# Side-chain chemistry of a minibinder against a septum formation initiator subfamily protein

A phenylalanine on a loop stood out in this site on the target, a septum formation initiator subfamily protein from Actinomycetes. Flanked by prolines, it belonged to a surface built mostly from loops, where nonpolar side chains mixed with arginines, a lysine and an aspartate.

Target sequence: MVDRADLEAVARQLGREPRGVLEISYRCADGQPGVVKTAPKLPDGTPFPTLYYLTHPVLTAAASRLETTGVMREMTERLRQDPDLAAKYRRAHESYLAERDAIESLGTTYSAGGMPDRVKCLHVLIAHSLAKGPGMNPLGDEALALLSGEPGIAEVLRWP

Starting 63-residue minibinder: GVKEIIKILLEFLEKYGLDGKLKELKQMIEEGDTEDDFLTFYYHIHYEHYDKFKKFLKKYRAR

Predicted structure:
Amino acid sequence: MVDRADLEAVARQLGREPRGVLEISYRCADGQPGVVKTAPKLPDGTPFPTLYYLTHPVLTAAASRLETTGVMREMTERLRQDPDLAAKYRRAHESYLAERDAIESLGTTYSAGGMPDRVKCLHVLIAHSLAKGPGMNPLGDEALALLSGEPGIAEVLRWP
Amino acid sequence: GVKEIIKILLEFLEKYGLDGKLKELKQMIEEGDTEDDFLTFYYHIHYEHYDKFKKFLKKYRAR
């Protein structure tokens, strides 16, 4: 059961009522929630395929800035050219989908973030790496390493 | 279908002045993103604007 204080912190982080929060999957170095695990269906039954949702405003802003640099297109191209990376990323996709299906199946083989063969959302990949630790999502791990120079990161992120 | 999802999204995003999301959606259309990409975008809009989007859909479906 998620603590009321943590739900209130997430509401402040998002500027809205958080829905479907199952747990805090990563806590930042400042003591604030960083990633929440979300139910695969919202209260009205609508699917929500994102299992791990990034909530800390310093992390979300840094991820958004990284997304403007063209790194996602570069990562997607590397998936086509590097079979070892592609295999590791496919395993991340399969693990993500298996975790979500264990809660409730959405009847789809799509996980999130463009997995297994594209990079469409660094927020998703970063959240996955923070929730599961290094070695699970290779491109989430890489994205986290790239955040090291961003404003405020040293105060909130301990990675690896 | 995907065409209906895109129509719903365009009308919602324009109605509520969500210019950043509207720009993103237009880029997805131009780049030929997949059905899964548009469904994921749709579900994120629903998640992020839950009450507004539910109200919008109710009116949309009544037309």

All structures and binding effects here were model predictions, and experiments might show something different.

The binder's third helix lay along that loop, with its His44 and Tyr47 against the phenylalanine, target Phe48. Its fourth helix met target Arg19 and Asp44, while its Glu31, Asp33 and Asp37 paired with target Arg73, Lys120 and Arg118, respectively. Each trial altered the best binder so far, the working design, and was judged against it.

## 1. Lys21→Asp/Thr40→Ala

Binder Lys21, in helix 2, had no lasting target contact, while Thr40, in helix 3, rested on target Tyr110. With both substitutions, the binder was predicted to bind about as tightly, and the working design stood.

Ala40 still reached target Tyr110. Binder Glu48 gained a salt bridge to target Arg16 and binder Tyr47 a hydrogen bond to the backbone of target Arg19, but binder His44 let go of target Phe48 and Thr50. These changes may have cancelled out.

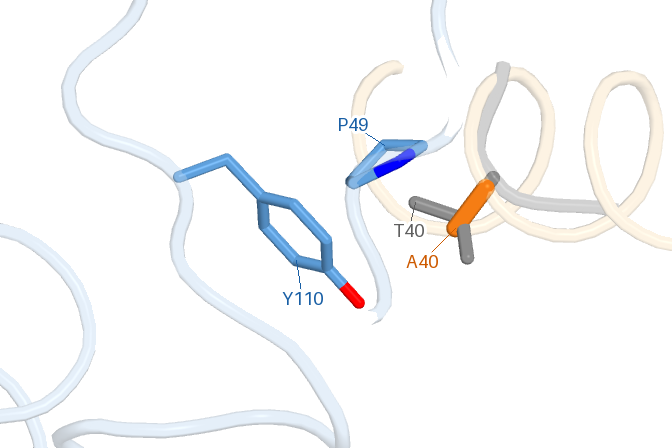
Thr40→Ala near target Pro49 and Tyr110, with the old side chain gray, the new one orange and target residues blue. The close-ups each come from a single predicted structure, whose polar contacts are dashed; the text follows the consensus of the predictions, so the two can differ.

## 2. Tyr47→Phe

Binder Tyr47 lay against target Arg16, Leu42, Phe48 and Tyr53. Modelling the removal of its hydroxyl suggested essentially unchanged binding, so tyrosine stayed.

Phe47 exchanged target Arg16 for Thr38 and kept the other partners, while binder His46 picked up target Leu42. The hydroxyl therefore seemed dispensable.

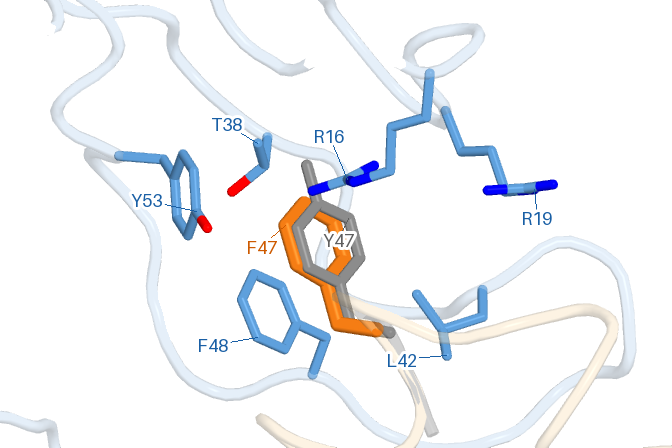
Tyr47→Phe among target Arg16, Thr38, Leu42, Phe48 and Tyr53.

## 3. Asp36→Glu/Lys54→Arg

Binder Asp36, in helix 3, touched target Tyr110, and binder Lys54, in helix 4, touched target Asp44. The variant was a keeper, predicted to bind better, and became the working design.

Glu36 stayed on target Tyr110, Arg54 added a salt bridge to target Asp44, and binder His46 reached target Leu42. Arginine's broad guanidinium group suits a carboxylate, and glutamate favors helices more than aspartate does, so either substitution could have helped.

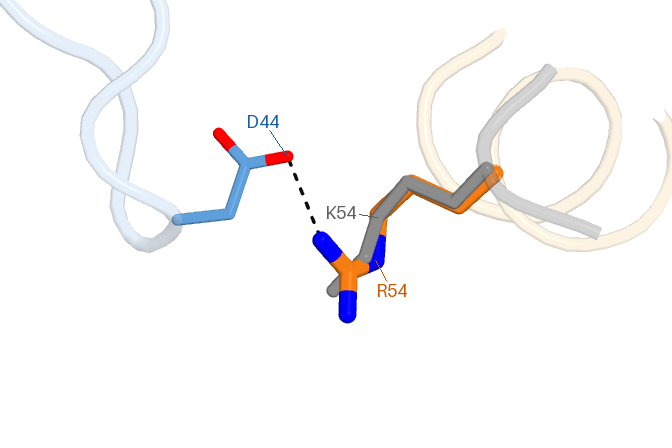
Lys54→Arg beside target Asp44.

## 4. Tyr42→Met/Tyr47→Pro

Binder Tyr42 had no regular target partner, whereas Tyr47 occupied the patch around target Leu42 and Phe48. With these helix 3 substitutions, the binder was expected to bind far less tightly, and both were discarded.

The variant could not be placed reliably on the target. Proline lacks the amide hydrogen that a helix needs and probably distorted helix 3, although methionine was not tested separately.

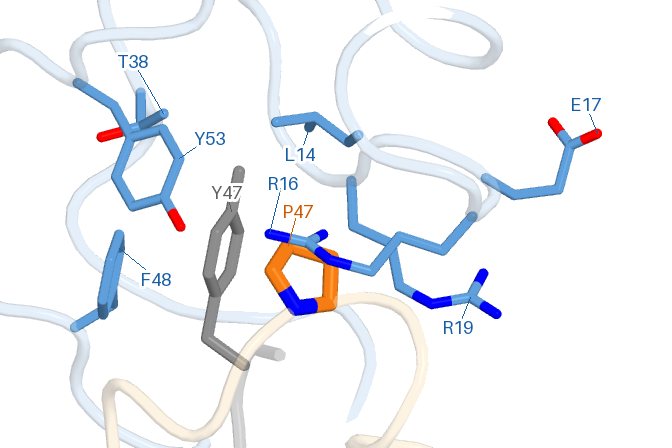
Tyr47→Pro laid onto the earlier design's pose, near target Arg16, Arg19, Phe48 and Tyr53.

## 5. His44→Trp/Glu48→Gln/Tyr50→Lys

In the working design, binder His44 hydrogen-bonded to target Thr50, and binder Glu48 to target Arg16 and Tyr53. Binder Tyr50 lay across target Arg19, Leu42, Pro43 and Asp44, bonding to that aspartate's backbone. Calculations on the substitutions suggested much poorer binding, and none was kept.

No dependable binding geometry emerged. Tryptophan may have been too bulky, and lysine may have been a poor replacement for a broad ring, but the effects could not be separated.

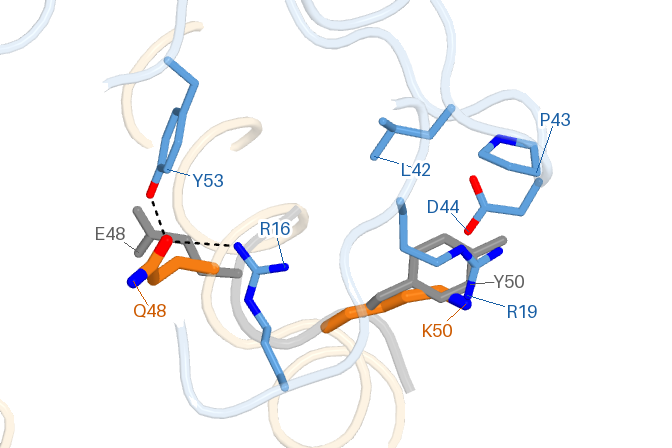
Tyr50→Lys and Glu48→Gln with target Arg16, Arg19, Leu42, Pro43, Asp44 and Tyr53.

## 6. Asp37→Glu

Binder Asp37, early in helix 3, formed a salt bridge with target Arg118. The longer acid brought no clear predicted gain or loss and was not adopted.

Glu37 kept the bridge and also leaned on target Lys120. New bridges joined binder Glu31 to target Lys120 and binder Asp33 to target Arg118. Surface ion pairs compete with water, which may explain why they added so little.

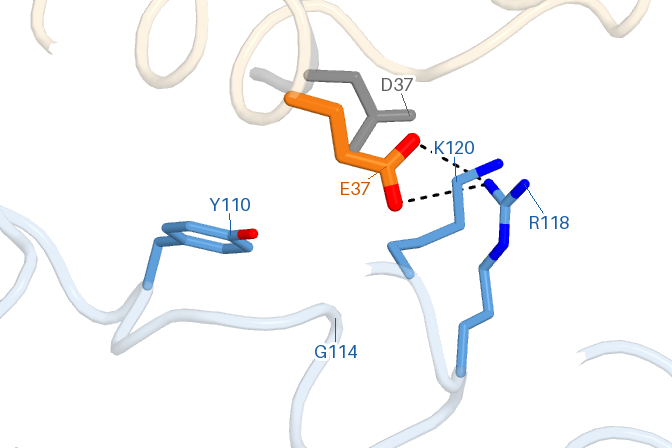
Asp37→Glu near target Tyr110, Gly114, Arg118 and Lys120.

## 7. Glu31→Tyr/Arg54→Lys

Binder Glu31, in helix 2, only grazed target Arg73, while binder Arg54 paired with target Asp44. With these substitutions, the modelled binder held less tightly, so the working design stood.

Tyr31 found no stable partner, and Lys54 touched target Asp44 without a salt bridge. This agreed with a useful role for arginine in trial 3, though removing the acid at position 31 might also have mattered.

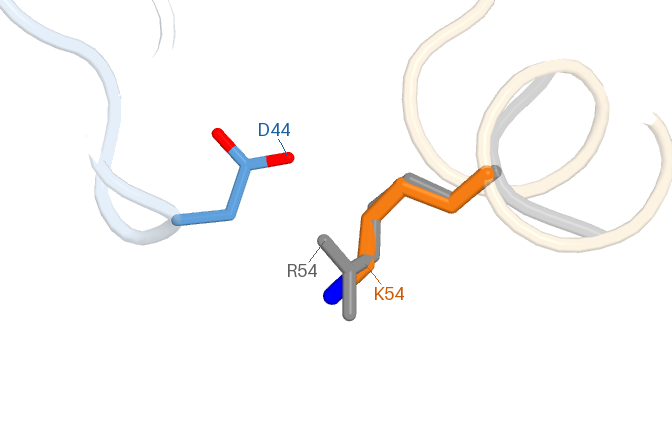
Arg54→Lys beside target Asp44.

## 8. Asp37→Pro/Tyr43→His/Glu48→Ile

Along helix 3, binder Asp37 paired with target Arg118, binder Tyr43 covered target Thr46, Pro47 and Pro49, and binder Glu48 bonded to target Arg16 and Tyr53. Modelling pointed to far poorer binding, and the variant was set aside.

Its position on the target was uncertain. Losing two acids, shrinking an aromatic ring and putting proline in a helix were all plausible causes.

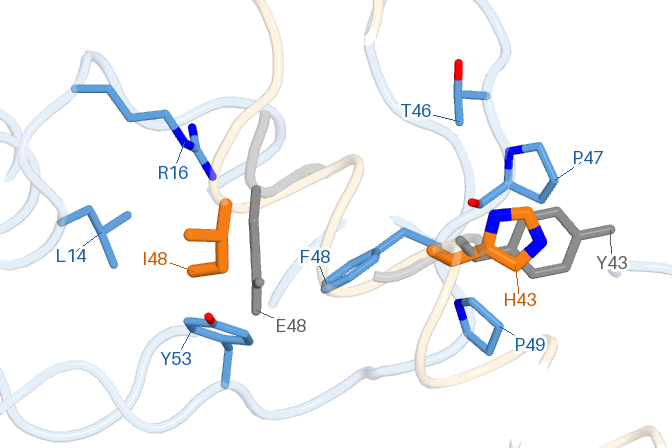
Tyr43→His and Glu48→Ile with target Arg16, Thr46, Pro47, Pro49 and Tyr53.

## 9. Asp19→Lys/Phe38→Leu/Tyr47→Phe

Binder Asp19, in helix 2, and Phe38, in helix 3, made no persistent target contact, unlike Tyr47 on the target's Phe48 patch. The variant was dropped, being predicted to bind worse.

Phe47 made the same contacts as in trial 2, where it had been neutral. Suspicion thus fell on the other substitutions, perhaps acting through the binder's fold, since the contacts did not explain the loss.

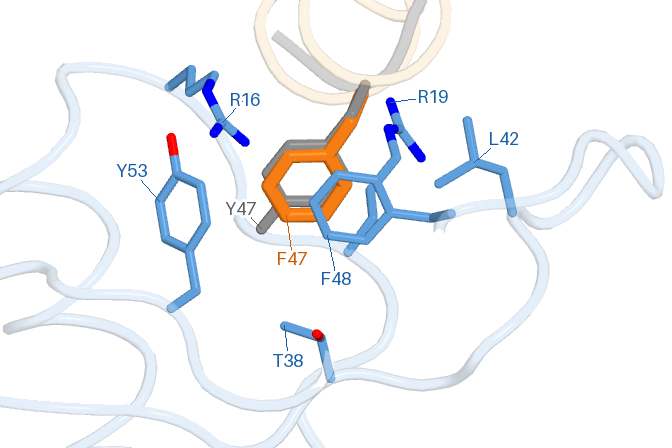
Tyr47→Phe with target Arg16, Thr38, Leu42, Phe48 and Tyr53.

## 10. Tyr47→Leu

The ring of binder Tyr47 still met target Arg16, Leu42, Phe48 and Tyr53. With leucine in its place, the binder was predicted to bind more tightly, and this became the working design.

Leu47 touched target Leu42, Phe48 and Tyr53, gaining no new partner. Because phenylalanine had been neutral, losing the hydroxyl was unlikely to be enough. A smaller, branched side chain that favors helices may simply have fitted this patch better.

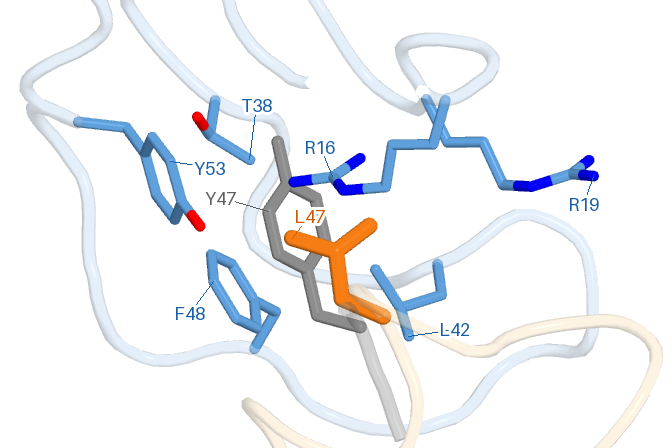
Tyr47→Leu among target Arg16, Leu42, Phe48 and Tyr53.

## 11. Asp37→Glu/Tyr42→Lys/Glu48→Asp

Binder Asp37 paired with target Arg118, binder Tyr42 lacked a steady partner, and binder Glu48 hydrogen-bonded to target Tyr53. Calculations suggested better binding, and all three substitutions entered the working design.

Asp48 formed a salt bridge with target Arg16, Glu37 added contact with target Lys120, and Lys42 stayed off the interface. Binder Glu31 gained a bridge to target Lys120 and binder His44 reached target Tyr53, while binder Asp51 lost its bridge to target Arg19. Glu37 alone had been neutral earlier, making the shorter acid at position 48 an attractive but unproven explanation.

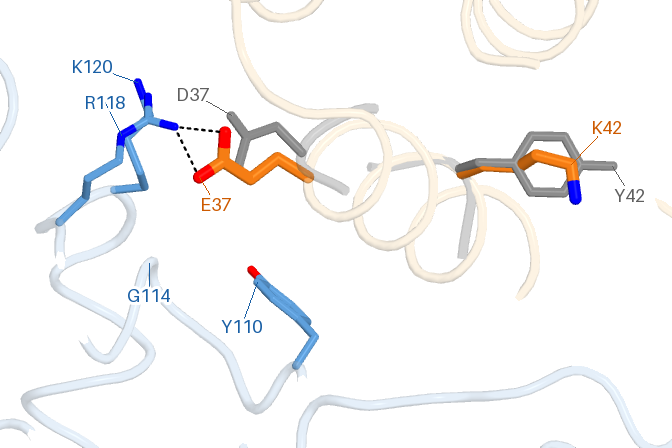
Asp37→Glu and Tyr42→Lys with target Tyr110, Gly114, Arg118 and Lys120.

## 12. Asp33→Asn/His44→Phe/Asp48→Ser

Binder Asp33, in a loop, bridged target Arg118 and Lys120. Binder His44 sat among target Phe48, Thr50 and Tyr53, and binder Asp48 paired with target Arg16. The variant was rejected, with far worse computed binding.

No trustworthy complex was obtained. The substitutions removed two negative charges and the ring nitrogens able to bond to target Thr50, and any of these losses could have contributed.

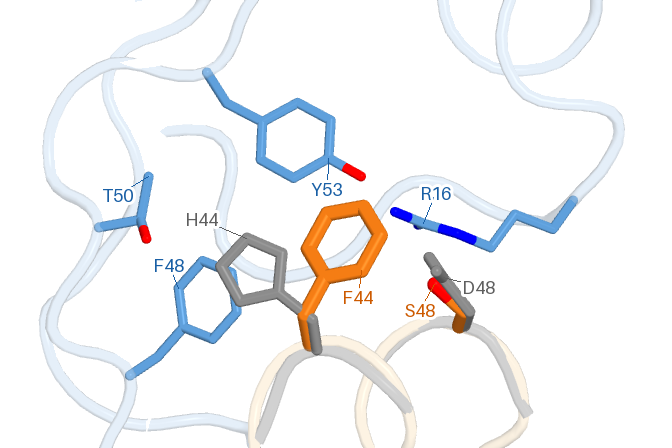
His44→Phe and Asp48→Ser laid onto the earlier design's pose, with target Arg16, Phe48, Thr50 and Tyr53.

## 13. Glu36→Tyr/His44→Glu

Binder Glu36 rested on target Tyr110, while binder His44 combined aromatic packing with a hydrogen bond to target Thr50. With both replaced, the binder was expected to hold far less tightly, and neither change was kept.

Tyr36 stayed on target Tyr110 and bonded to the backbone of target Ser111. Glu44, however, only brushed target Phe48, Thr50 and Tyr53, and binder His46 lost a hydrogen bond to target Thr46. A carboxylate probably suited these aromatic surroundings poorly, though Tyr36 could not be cleared.

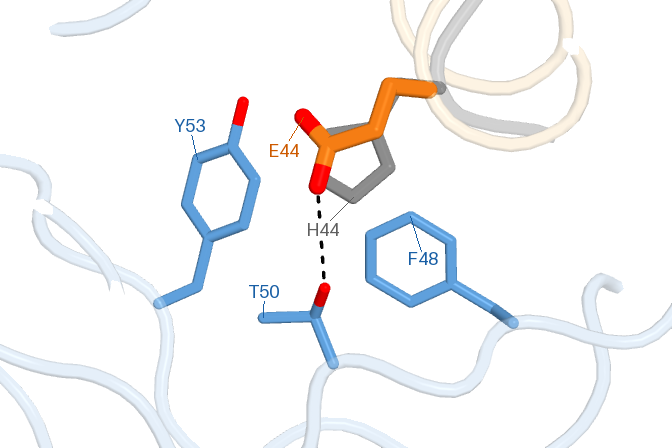
His44→Glu beside target Phe48, Thr50 and Tyr53.

## 14. Tyr43→Phe

Binder Tyr43 lay over target Thr46, Pro47 and Pro49. Modelling phenylalanine there suggested much poorer binding, so tyrosine remained.

The variant had no reliable placement, although only a hydroxyl had gone. The contacts did not explain this, since Tyr43 had shown no hydrogen bond to the target. The same substitution had been neutral at position 47, so its tolerance depended on location.

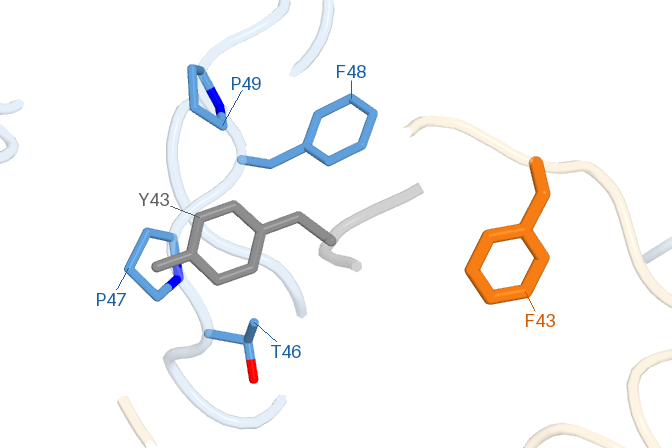
Tyr43→Phe laid onto the earlier design's pose, with target Thr46, Pro47, Phe48 and Pro49.

## 15. Glu31→Asp/Glu36→Arg/Asp48→Val

Binder Glu31, Glu36 and Asp48 met target Lys120, Tyr110 and Arg16, respectively. The variant was dropped, its predicted binding being far worse.

Its bound arrangement remained unresolved. Valine could not form a salt bridge with target Arg16, and the added arginine brought positive charge toward an already basic site, so poorer charge matching was a reasonable guess.

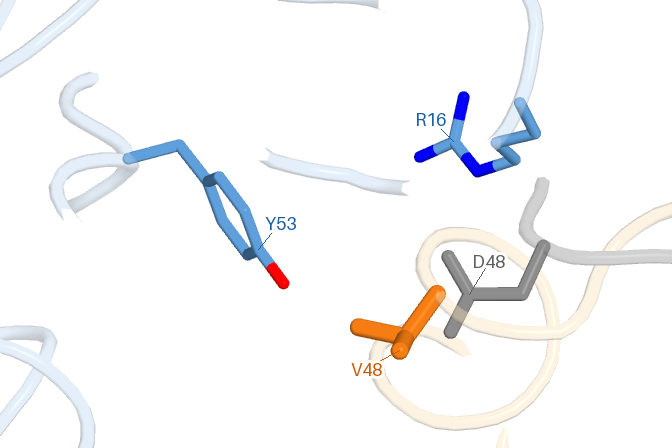
Asp48→Val near target Arg16 and Tyr53.

## 16. Lys42→Met/Asp48→Glu/His49→Tyr

Binder Lys42 and His49, the latter in the loop after helix 3, had no consistent target contacts, while Asp48 paired with target Arg16. With these substitutions, the binder was computed to bind far less tightly, and the working design stood.

No convincing complex formed in the model. Earlier designs had accommodated Glu48, so the longer acid alone seemed an incomplete explanation. Tyr49 might have disturbed the turn into helix 4.

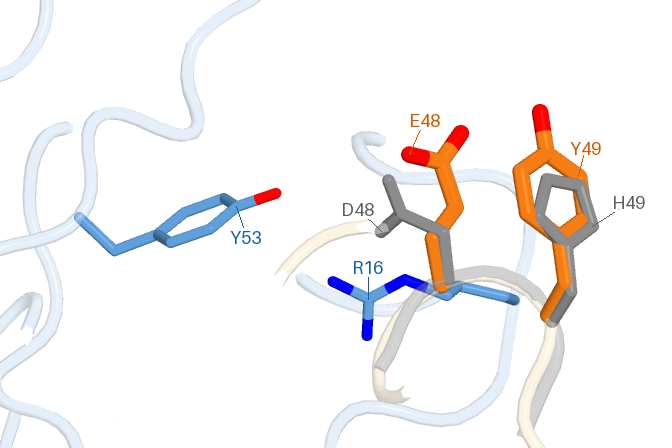
Asp48→Glu and His49→Tyr laid onto the earlier design's pose, near target Arg16 and Tyr53.

## 17. Tyr43→Phe/Leu47→Lys

Binder Tyr43 covered target Thr46, Pro47 and Pro49, and binder Leu47 now nestled among target Arg16, Arg19, Leu42 and Phe48. Calculations indicated far poorer binding, and the pair was discarded.

The binder could not be positioned with any certainty. Phe43 alone had done as much in trial 14, so the cost of lysine was unknown, although a positive charge seemed ill suited to a nonpolar patch edged by arginines.

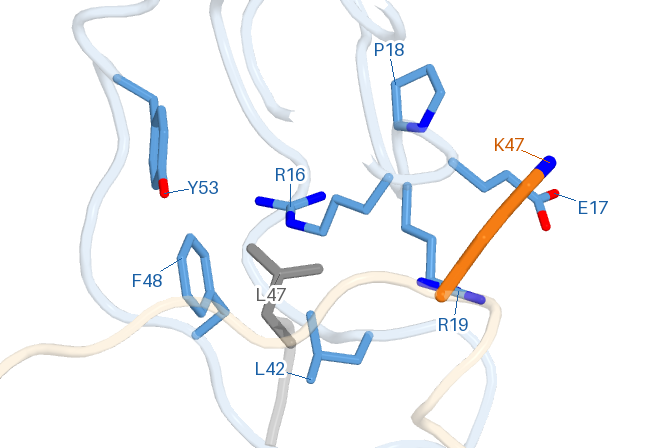
Leu47→Lys laid onto the earlier design's pose, among target Arg16, Arg19, Leu42, Phe48 and Tyr53.

## 18. Glu31→Pro/Glu36→Met/Asp48→Ala

Binder Glu31 and Asp48 formed salt bridges with target Lys120 and Arg16, respectively, and binder Glu36 touched target Tyr110. The variant was another to drop, predicted to bind far worse.

No reliable geometry was available to inspect. Removing three acids probably weakened attraction to the basic site, and proline may also have strained helix 2.

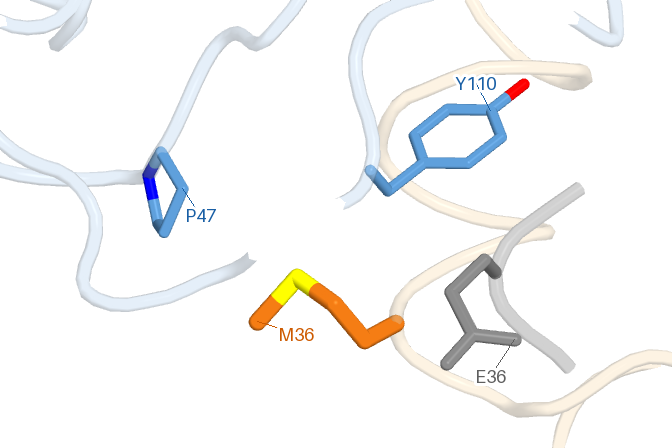
Glu36→Met laid onto the earlier design's pose, near target Pro47 and Tyr110.

## What the target wanted from a binder

The best design came from trial 11 and was predicted to bind far better than the start. It carried Asp36→Glu/Asp37→Glu/Tyr42→Lys/Tyr47→Leu/Glu48→Asp/Lys54→Arg, and its interface was modelled with confidence.

Final sequence: GVKEIIKILLEFLEKYGLDGKLKELKQMIEEGDTEEEFLTFKYHIHLDHYDKFRKFLKKYRAR

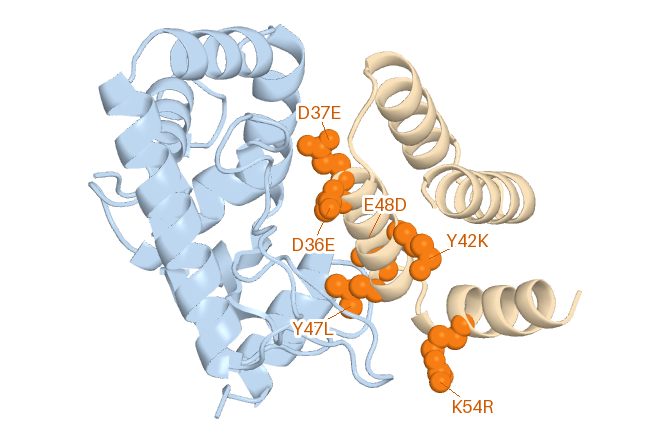
The whole final complex, with the target pale blue, the binder pale orange and side chains that differ from the start as orange spheres.

The predictions favored a closely fitted center on binder helix 3: tyrosine at 43 over target Pro47 and Pro49, histidine at 44 against target Phe48 and bonded to target Thr50, and leucine rather than an aromatic ring at 47. Single substitutions supported the choices at 43 and 47, whereas the case for histidine rested on combined changes. Binder His46 and Tyr50 gripped the target loop around Asp44, though neither was tested alone.

Around that center, the predictions favored complementary charges, again on evidence from combined substitutions. Binder acids at 31, 33 and 37 faced target Arg118 and Lys120, binder Asp48 met target Arg16, and binder Arg54 met target Asp44, with binder Glu36 resting on target Tyr110. Extra salt bridges did not always improve predicted binding. The models argued against removing the hydroxyl of binder Tyr43 and, less directly, against helical prolines, replacing binder His44, burying charge near target Phe48, and stripping away the acids that faced the target's basic residues.